# Tuning a minibinder against the 3-isopropylmalate dehydratase small subunit

The target is the small subunit of 3-isopropylmalate dehydratase.

Target sequence: MKGKVIRYNQKNINTDLIIPARYLTSSDSNLLALHCMEDLDPQFTQKMRKNDYSVLVAGSNFGCGSSREHAPLALKSIGIKIIIAPSFARIFFRNAINIGLKIIEFSEISSIFTGDILDINLKEGLIKNLTRNEDYAIQKNPKFLQEIINEGGLVNFARRNYFSPK

Starting binder sequence: MEAREEAREVVRKVLSGEMEAKDITIREAKLILKLLLSDPDASASAMKVLARYYKALTGKEVTNDGEAADAFWYIYDRLLEGGYDFDLDR

Backbone model:
């Protein structure tokens, strides 16, 4: 999977920064996308529309703060396909898996900049930075987590296979 | 006995009433989770048994896709606490 990077250096980007509490009265994915990251970068949605960014690179403990399923949903809805950070809050990680948003724990993010084109192979645990001609080895996700994400997440998997309309 | 066949047998026993879901071991729960994800013919039966197991442990029902995800993560955590690796047969 290839994608263009948008990077934020901040550690501890919490769920309020990802999607402010004032927008949580709706689960409309289009509304959440319009206000994604608004309190971190007021220009985020404009940058996403003007540039073909699909890979978010951020500092450690991404998605910390209160449990908020709207946070990974907002990021997915604005067009982020993969998030790379040195670490994720456990609840954010699981909420991302639940909706099939790909996440990568990777500590050596200092070499990856906004505008870089990455070729990411989660199965092989390899990231190729095509812009800088660099290869990064990442810890593979367990095979079953990769398969859940490829099915569109745990929620989609359960809905399609067990709770779909009869 | 192959791990898949072992999981199918436990699923059958629970659904028939030969075995109560509360008596499912951590290892058996792991095998049933793997069956759930890998065998489309057994997925519905495996999920039903895992939902009973989850209810036996927590008192919580599984009635929608979000609650199914909660049950998955709960059982996965118990596997890790028990020293099991999900991708290994042991």
């Amino acid at each position: 999977m290839k994608g263009k990077v948008i990077r934020y250096n901040q550690k501890n980007i919490n769920t309020d920064l990802i999607i402010p509490a004032r927008y949580l009265t709706s689960s409309d994915s289009n509304l959440l996308a319009l206000h994604c990251m608004e309190d971190l970068d007021p220009q985020f949605t404009q940058k996403m529309r003007k540039n073909d960014y699909s890979v978010l690179v951020a500092g450690s403990n991404f998605g910390c703060g209160s449990s908020r399923e709207h946070a990974p949903l907002a990021l997915k809805s604005i067009g982020i396909k993969i998030i790379i950070a040195p670490s994720f809050a456990r609840i954010f990680f699981r909420n991302a898996i639940n909706i099939g948003l790909k996440i990568i724990e990777f500590s050596e993010i200092s070499s990856i900049f906004t505008g870089d084109i990455l070729d990411i192979n989660l199965k092989e645990g390899l990231i190729k930075n095509l812009t800088r001609n660099e290869d990064y080895a990442i810890q593979k996700n367990p095979k079953f987590l990769q398969e859940i994400i490829n099915e569109g997440g745990l929620v989609n998997f359960a809905r399609r296979n067990y709770f779909s309309p009869k | 006995m192959e791990a898949r066949e072992e999981a199918r047998e436990v699923v059958r026993k629970v659904l028939s009433g030969e075995m109560e879901a509360k008596d499912i071991t951590i290892r058996e729960a792991k095998l049933i989770l793997k069956l759930l994800l890998s065998d489309p013919d057994a997925s519905a039966s495996a999920m039903k048994v895992l939902a009973r197991y989850y209810k036996a442990l927590t008192g919580k029902e599984v009635t929608n896709d979000g609650e199914a995800a909660d049950a998955f993560w709960y059982i996965y955590d118990r596997l890790l606490e028990g020293g099991y690796d999900f991708d290994l047969d042991r």

Nothing here is measured in a lab: every structure and every outcome is a computed prediction.

## Trial 1: Leu36→Met

Q: What is the expected binding outcome of Leu36→Met, in helix 2 of the starting binder?

A: Probably improved binding. Leucine lies against target Tyr162, whereas methionine meets target Phe157. Binder Met47 also gains contact with target Phe157 and Ala158, and binder Lys48 with target Tyr162. Methionine is unbranched and flexible, which may let helices 2 and 3 settle more closely around these rings. This variant becomes the baseline, the best design so far, on which the next mutation is made.

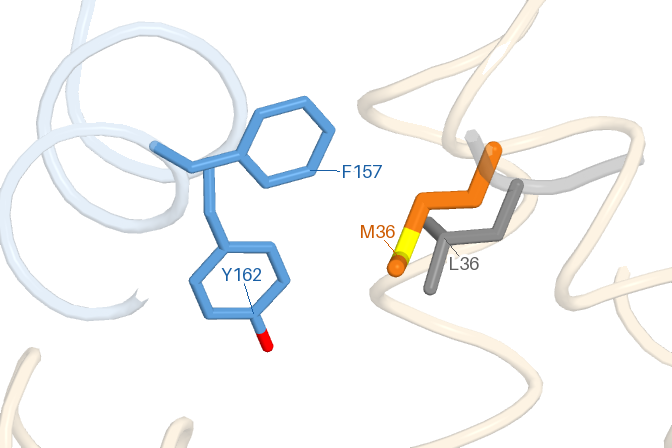
Leu36→Met beside target Phe157 and Tyr162, with the old side chain gray, the new one orange and target residues blue. Each close-up shows one of several predicted models, with close polar atoms joined by dashes; the text follows the consensus of the predictions, so the two can differ.

## Trial 2: Leu37→Lys

Q: Is Leu37→Lys, in binder helix 2, likely to strengthen binding?

A: No, it probably weakens it. Leucine touches target Phe157, while lysine lies against target Phe144 and Glu147, with no salt bridge predicted. Binder Met47 loses target Phe157 and Ala158, and binder Tyr76 loses target Phe144. A charged side chain here seems to unsettle the surrounding hydrophobic packing. Leu37 stays.

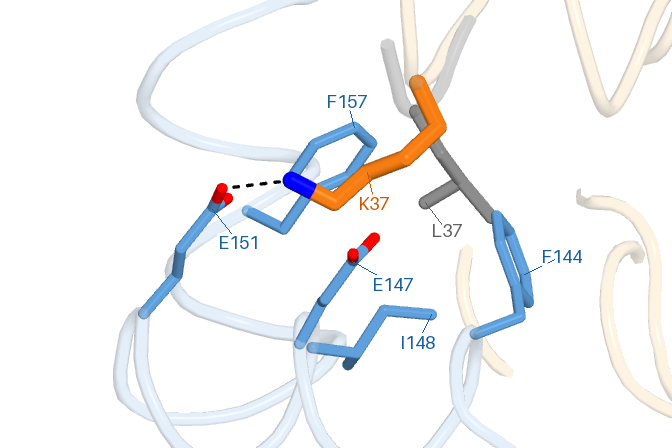
Leu37→Lys with target Phe144, Glu147, Ile148, Glu151 and Phe157.

## Trial 3: Ala68→Gln

Q: Does Ala68→Gln, in binder helix 4, sacrifice predicted binding strength?

A: Yes, strength is expected to drop. Alanine only grazes target Ala158. Glutamine presses against both Ala158 and Tyr162 of the target, but binder Asp65 loses target Phe163. The longer, polar side chain may crowd a spot where the helices already lie close. The baseline keeps Ala68.

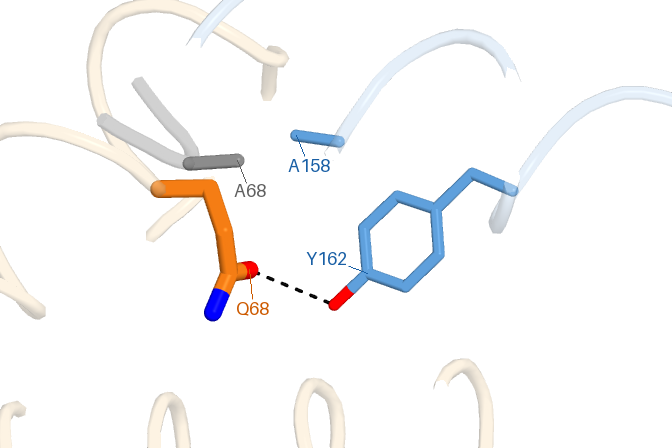
Ala68→Gln with target Ala158 and Tyr162.

## Trial 4: Asp65→Trp

Q: Is a variant with Asp65→Trp, in binder helix 4, predicted to out-bind the baseline?

A: No, it falls short. Aspartate touches target Val155, Arg159 and Phe163, forming a salt bridge with the arginine. Tryptophan keeps these neighbours and adds target Ala158, but has no charge to sustain the bridge. Binder Met47 also loses target Phe157, and binder Asp87 loses its hydrogen bond to the backbone of target Lys143. The added surface apparently cannot repay these losses, and the mutation is dropped.

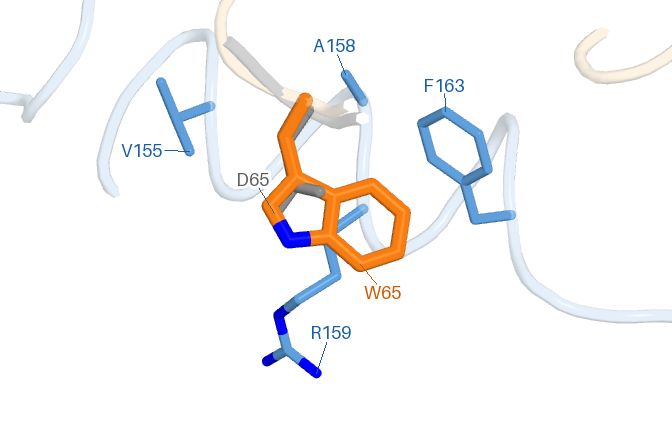
Asp65→Trp with target Val155, Ala158, Arg159 and Phe163.

## Trial 5: Asp65→Glu

Q: Could you help me understand how Asp65→Glu, at the same site, affects the binder's recognition of the target?

A: Predicted recognition improves. Like tryptophan, glutamate adds target Ala158 to the existing contacts, but it also preserves the salt bridge with target Arg159. Its extra methylene plausibly gives the charge a more comfortable reach. The hydrogen bond from binder Asp87 to target Lys143 disappears here too, so it looks dispensable. Glu65 joins the baseline.

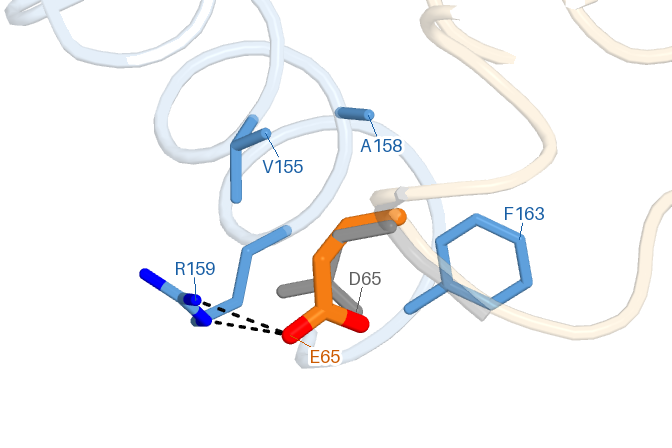
Asp65→Glu with target Val155, Ala158, Arg159 and Phe163.

## Trial 6: Ser43→Ala

Q: What is the expected binding outcome of Ser43→Ala, in binder helix 3?

A: Probably unchanged binding. Serine and alanine both rest against target Asn161, which suggests that the hydroxyl contributes little in this setting. The baseline keeps Ser43.

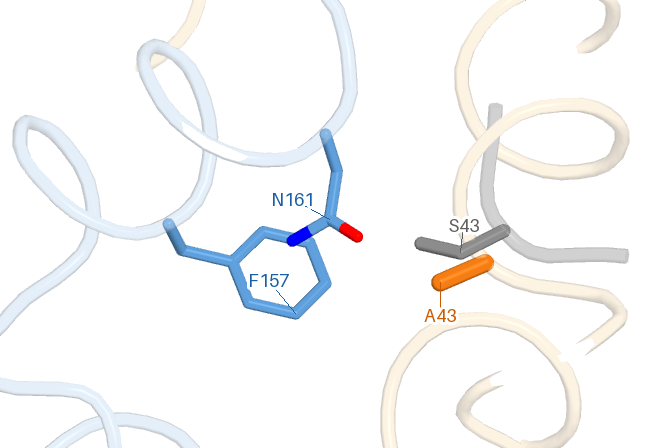
Ser43→Ala with target Phe157 and Asn161.

## Trial 7: Trp73→Glu

Q: Is Trp73→Glu, in binder helix 4, likely to strengthen binding?

A: No, it probably weakens it greatly. Tryptophan spreads across target Arg94, Ile97 and Leu154 and hydrogen-bonds to target Asn98. The glutamate variant cannot be placed reliably on the target, so its contacts are unknown. An acid might seem a natural partner for that arginine, but it offers neither the broad ring nor the hydrogen-bond donor of tryptophan, which likely explains the loss. Trp73 stays.

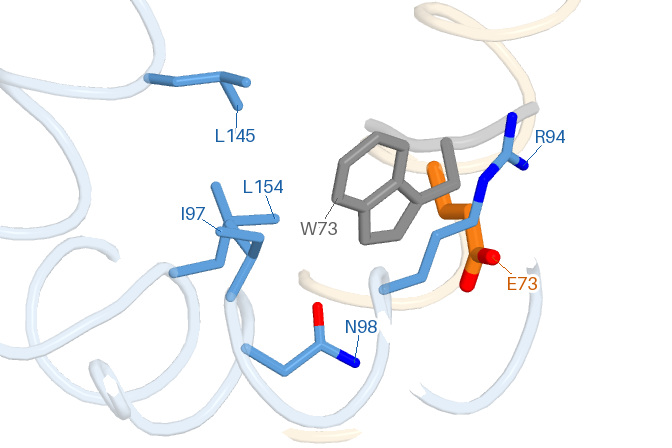
Trp73→Glu, with the variant laid onto the earlier design's pose, beside target Arg94, Ile97, Asn98, Leu145 and Leu154.

## Trial 8: Ala51→Met

Q: Does Ala51→Met, in binder helix 3, sacrifice predicted binding strength?

A: No, strength is expected to improve. Alanine scarcely reaches target Tyr162, while methionine makes full contact with it. The longer, pliable side chain probably fills empty space beside the ring, and sulfur often pairs well with aromatic groups. Met51 is carried forward.

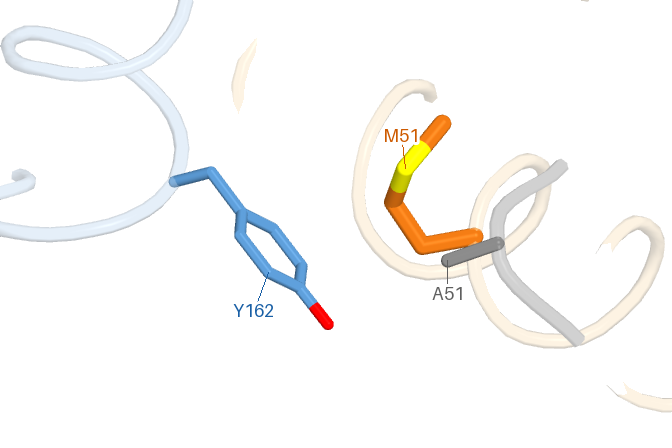
Ala51→Met with target Tyr162.

## Trial 9: Leu79→Ala

Q: Is a variant with Leu79→Ala, in binder helix 4, predicted to out-bind the baseline?

A: No, it ties. Neither side chain holds a lasting contact with the target. Binder Leu33 picks up target Phe144 and binder Tyr76 picks up target Leu145, without evident benefit. The baseline keeps Leu79.

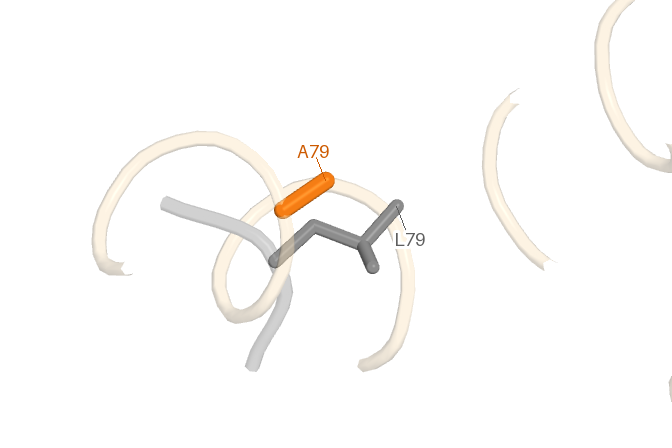
Leu79→Ala, with no target residue near enough to draw.

## Trial 10: Tyr76→Glu

Q: How does Tyr76→Glu, in binder helix 4, affect recognition of the target?

A: Predicted recognition suffers badly. Tyrosine leans on target Phe144, and glutamate gives that up for a salt bridge with target Arg94. Binder Glu65 also loses target Ala158. The new charge pair seems a poor substitute for aromatic packing, perhaps because binder Asp77 already offers that arginine a partner. Tyr76 stays.

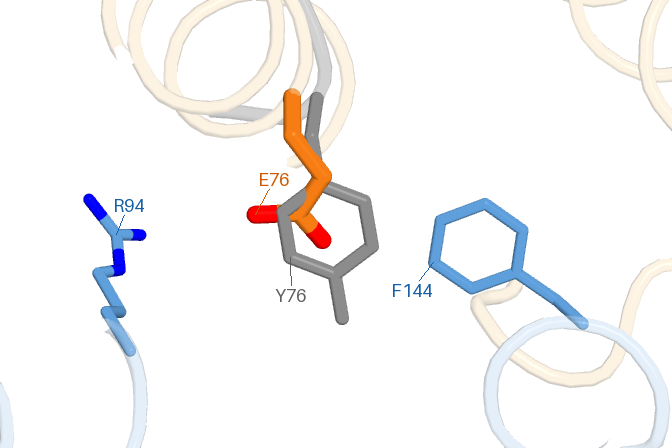
Tyr76→Glu with target Arg94 and Phe144.

## Trial 11: Ser43→Ala

Q: What is the expected binding outcome of Ser43→Ala now that binder helix 3 also carries Met51?

A: Probably improved binding. Either side chain only brushes target Phe157 and Asn161, so the contacts do not explain the gain. Met51 is the sole difference from trial 6 and may alter how the helix sits, though variation between predictions could also contribute. Ala43 joins the baseline.

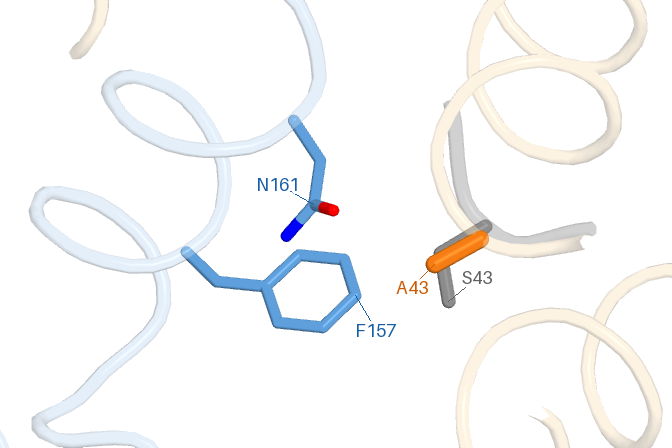
Ser43→Ala beside target Phe157 and Asn161.

## Trial 12: Phe72→Trp

Q: Is Phe72→Trp, in binder helix 4, likely to strengthen binding?

A: No, it probably weakens it. Both rings nestle among target Phe144, Ile148 and Leu154, but the surroundings shift. Binder Ala43, Ala44 and Ala69 gain target Phe157, Asn161 and Asn98, respectively, while binder Leu37, Val62 and Phe86 lose target Phe157, Tyr162 and Phe144. The larger ring may nudge the binder into a poorer fit against the target's aromatic residues. Phe72 stays.

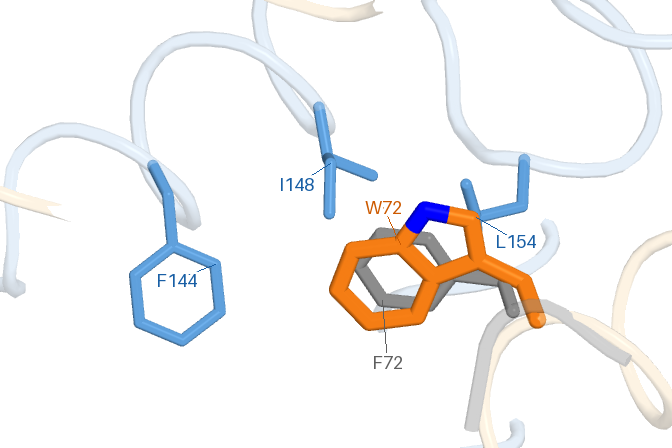
Phe72→Trp with target Phe144, Ile148 and Leu154.

## Trial 13: Leu88→Lys

Q: Does Leu88→Lys, in the binder's C-terminal loop, sacrifice predicted binding strength?

A: No, strength is expected to be preserved. Neither residue engages the target consistently, which probably explains why lysine is tolerated here but not at binder position 37. The baseline keeps Leu88.

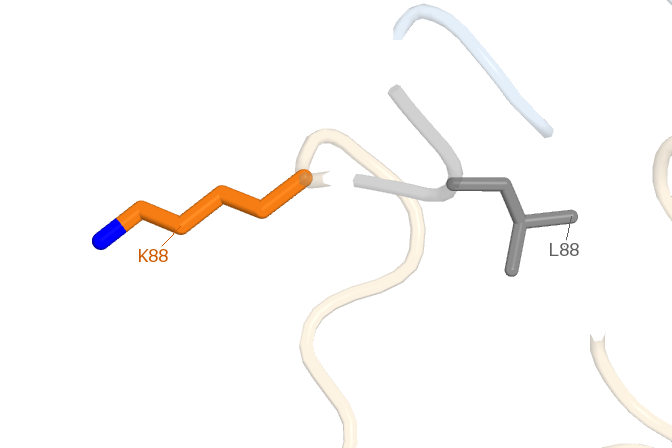
Leu88→Lys, with the old binder laid onto the new pose and no target residue near enough to draw.

## Trial 14: Met36→Leu

Q: Is a variant with Met36→Leu, restoring the starting residue in binder helix 2, predicted to out-bind the baseline?

A: No, it falls far short. Leucine touches target Phe157 just as methionine does, but binder Met47 loses its contact with that ring. This mirrors trial 1 and suggests that binder Met36 matters partly through how it positions Met47. Met36 stays.

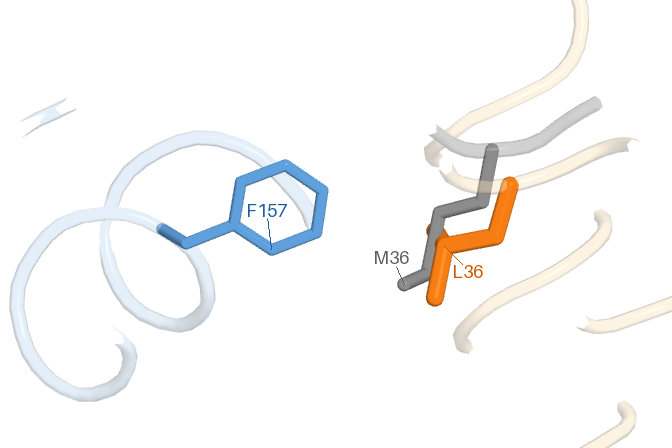
Met36→Leu with target Phe157.

## Trial 15: Ala43→Thr

Q: Could you explain what Ala43→Thr, in binder helix 3, does to recognition of the target?

A: Predicted recognition suffers. Threonine turns alanine's light touch on target Phe157 and Asn161 into firmer contact, but binder Val62 loses target Tyr162. Since serine at best matches alanine, the site seems to have little use for a hydroxyl. Threonine's branch may also crowd the interface or suit the helix less well. Ala43 stays.

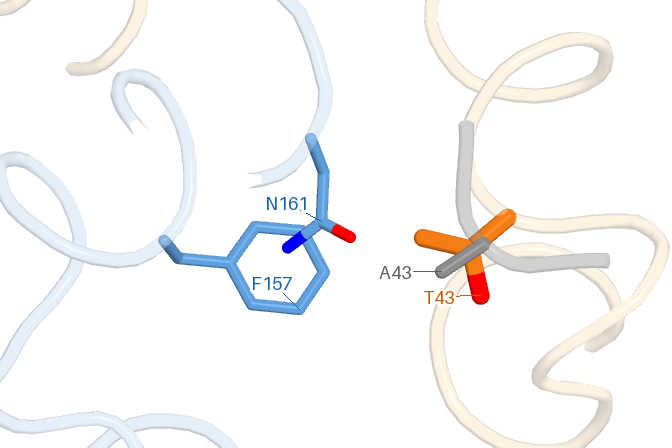
Ala43→Thr with target Phe157 and Asn161.

## Trial 16: Glu65→Asp

Q: What is the expected binding outcome of Glu65→Asp, restoring the starting residue in binder helix 4?

A: Probably diminished binding. Both acids touch target Val155 and Phe163 and form the salt bridge with target Arg159, so the local contacts do not explain the difference. Farther away, binder Phe86 loses target Phe144, while binder Asp89 gains contact with target Lys143 and hydrogen bonds to the target backbone at Lys143 and Phe144. As in trial 5, the longer acid may allow a better overall fit. Glu65 stays.

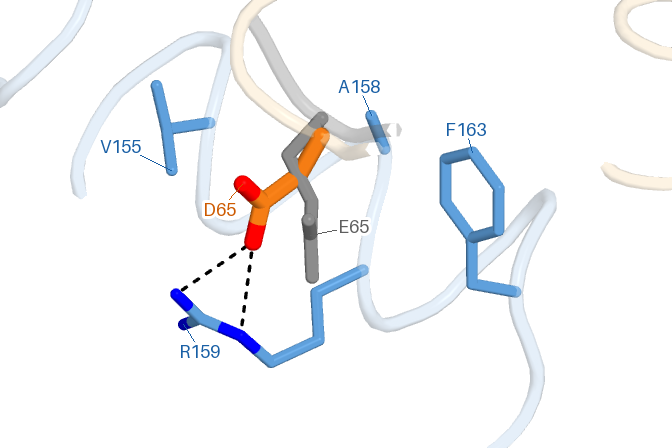
Glu65→Asp with target Val155, Ala158, Arg159 and Phe163.

## Trial 17: Met47→Phe

Q: Is Met47→Phe, in binder helix 3, likely to strengthen binding?

A: No, it probably weakens it greatly. Phenylalanine meets the same target residues as methionine: Phe157, Ala158 and Tyr162. Binder Ala44 gains target Asn161, but binder Leu37 loses target Phe157, and binder Phe72 loses target Phe144 and Ile148. The rigid ring may act as a wedge, holding its own contacts while lifting other hydrophobic residues away. Met47 stays.

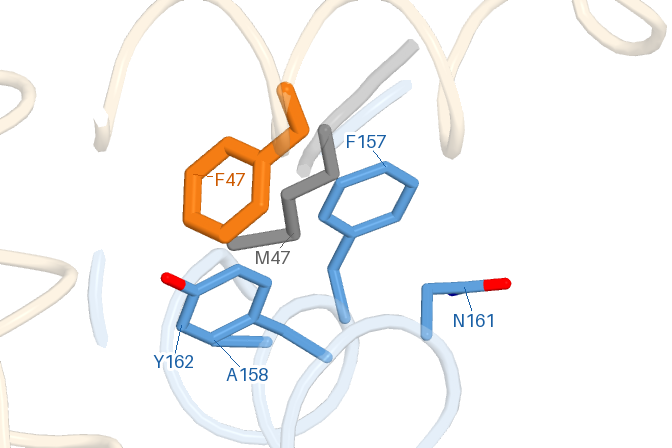
Met47→Phe with target Phe157, Ala158, Asn161 and Tyr162.

## Trial 18: Leu37→Val

Q: Does Leu37→Val, in binder helix 2, sacrifice predicted binding strength?

A: No, strength is expected to hold. Valine keeps leucine's contacts with target Phe144 and Ile148 and exchanges target Phe157 for Glu147, while binder Leu33 gains target Phe144. Set beside the lysine of trial 2, this suggests that hydrophobic character matters more here than exact size. The baseline keeps Leu37.

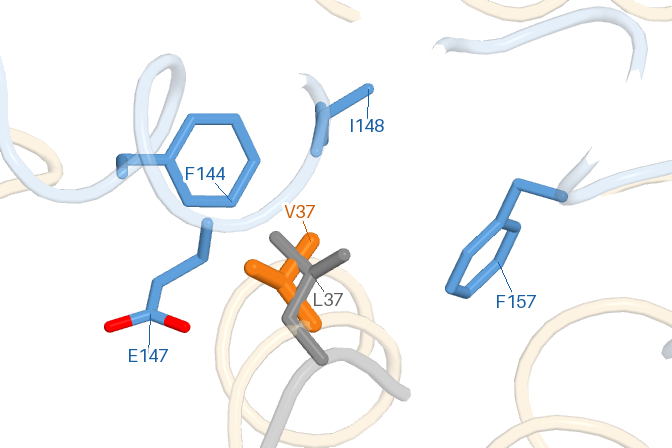
Leu37→Val with target Phe144, Glu147, Ile148 and Phe157.

## What this target wants from a binder

The best design overall is the baseline set in trial 11, which carries Leu36→Met, Ser43→Ala, Ala51→Met and Asp65→Glu. It is predicted to bind far better than the start, and its interface is modelled with confidence.

Final binder sequence: MEAREEAREVVRKVLSGEMEAKDITIREAKLILKLMLSDPDAAASAMKVLMRYYKALTGKEVTNEGEAADAFWYIYDRLLEGGYDFDLDR

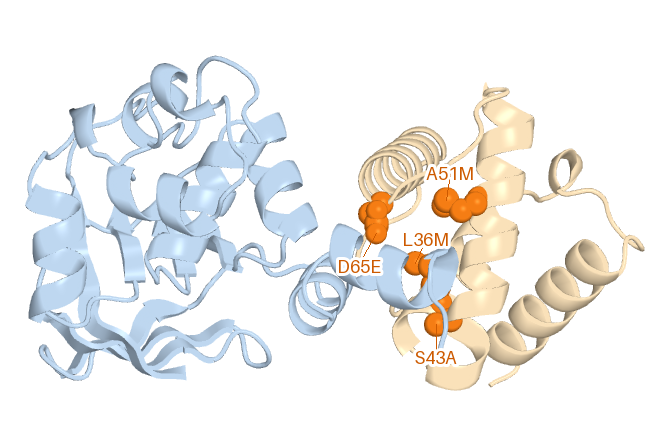
The whole final complex, with the target pale blue, the binder pale orange and the side chains that differ from the start as orange spheres.

The predictions favor an aromatic core on binder helix 4. Trp73 covers target Arg94, Ile97, Leu145 and Leu154 and hydrogen-bonds to target Asn98. Binder Phe72 fits among target Phe144, Ile148 and Leu154, while binder Tyr76 and the loop residue Phe86 also flank target Phe144.

Around target Phe157 and Tyr162, they favor flexible hydrophobic side chains, with methionine at binder positions 36, 47 and 51. Binder position 37 accepts leucine or valine, and alanine does best among the residues tried at 43 and 68.

They also favor an acid facing target Arg159, with glutamate ahead of aspartate at binder position 65. Binder Asp77 pairs with target Arg90 and Arg94, though no trial tests its contribution. Binder positions 79 and 88 make no lasting target contact and tolerate the mutations tried.

The predictions argue against trading binder Trp73 or Tyr76 for an acid, placing lysine at 37, returning to leucine at 36, or adding bulk at 43, 47, 68 or 72. They also disfavor giving up the charge at 65 for a large ring. A new contact appears to help only when the main hydrophobic packing and salt bridges survive it.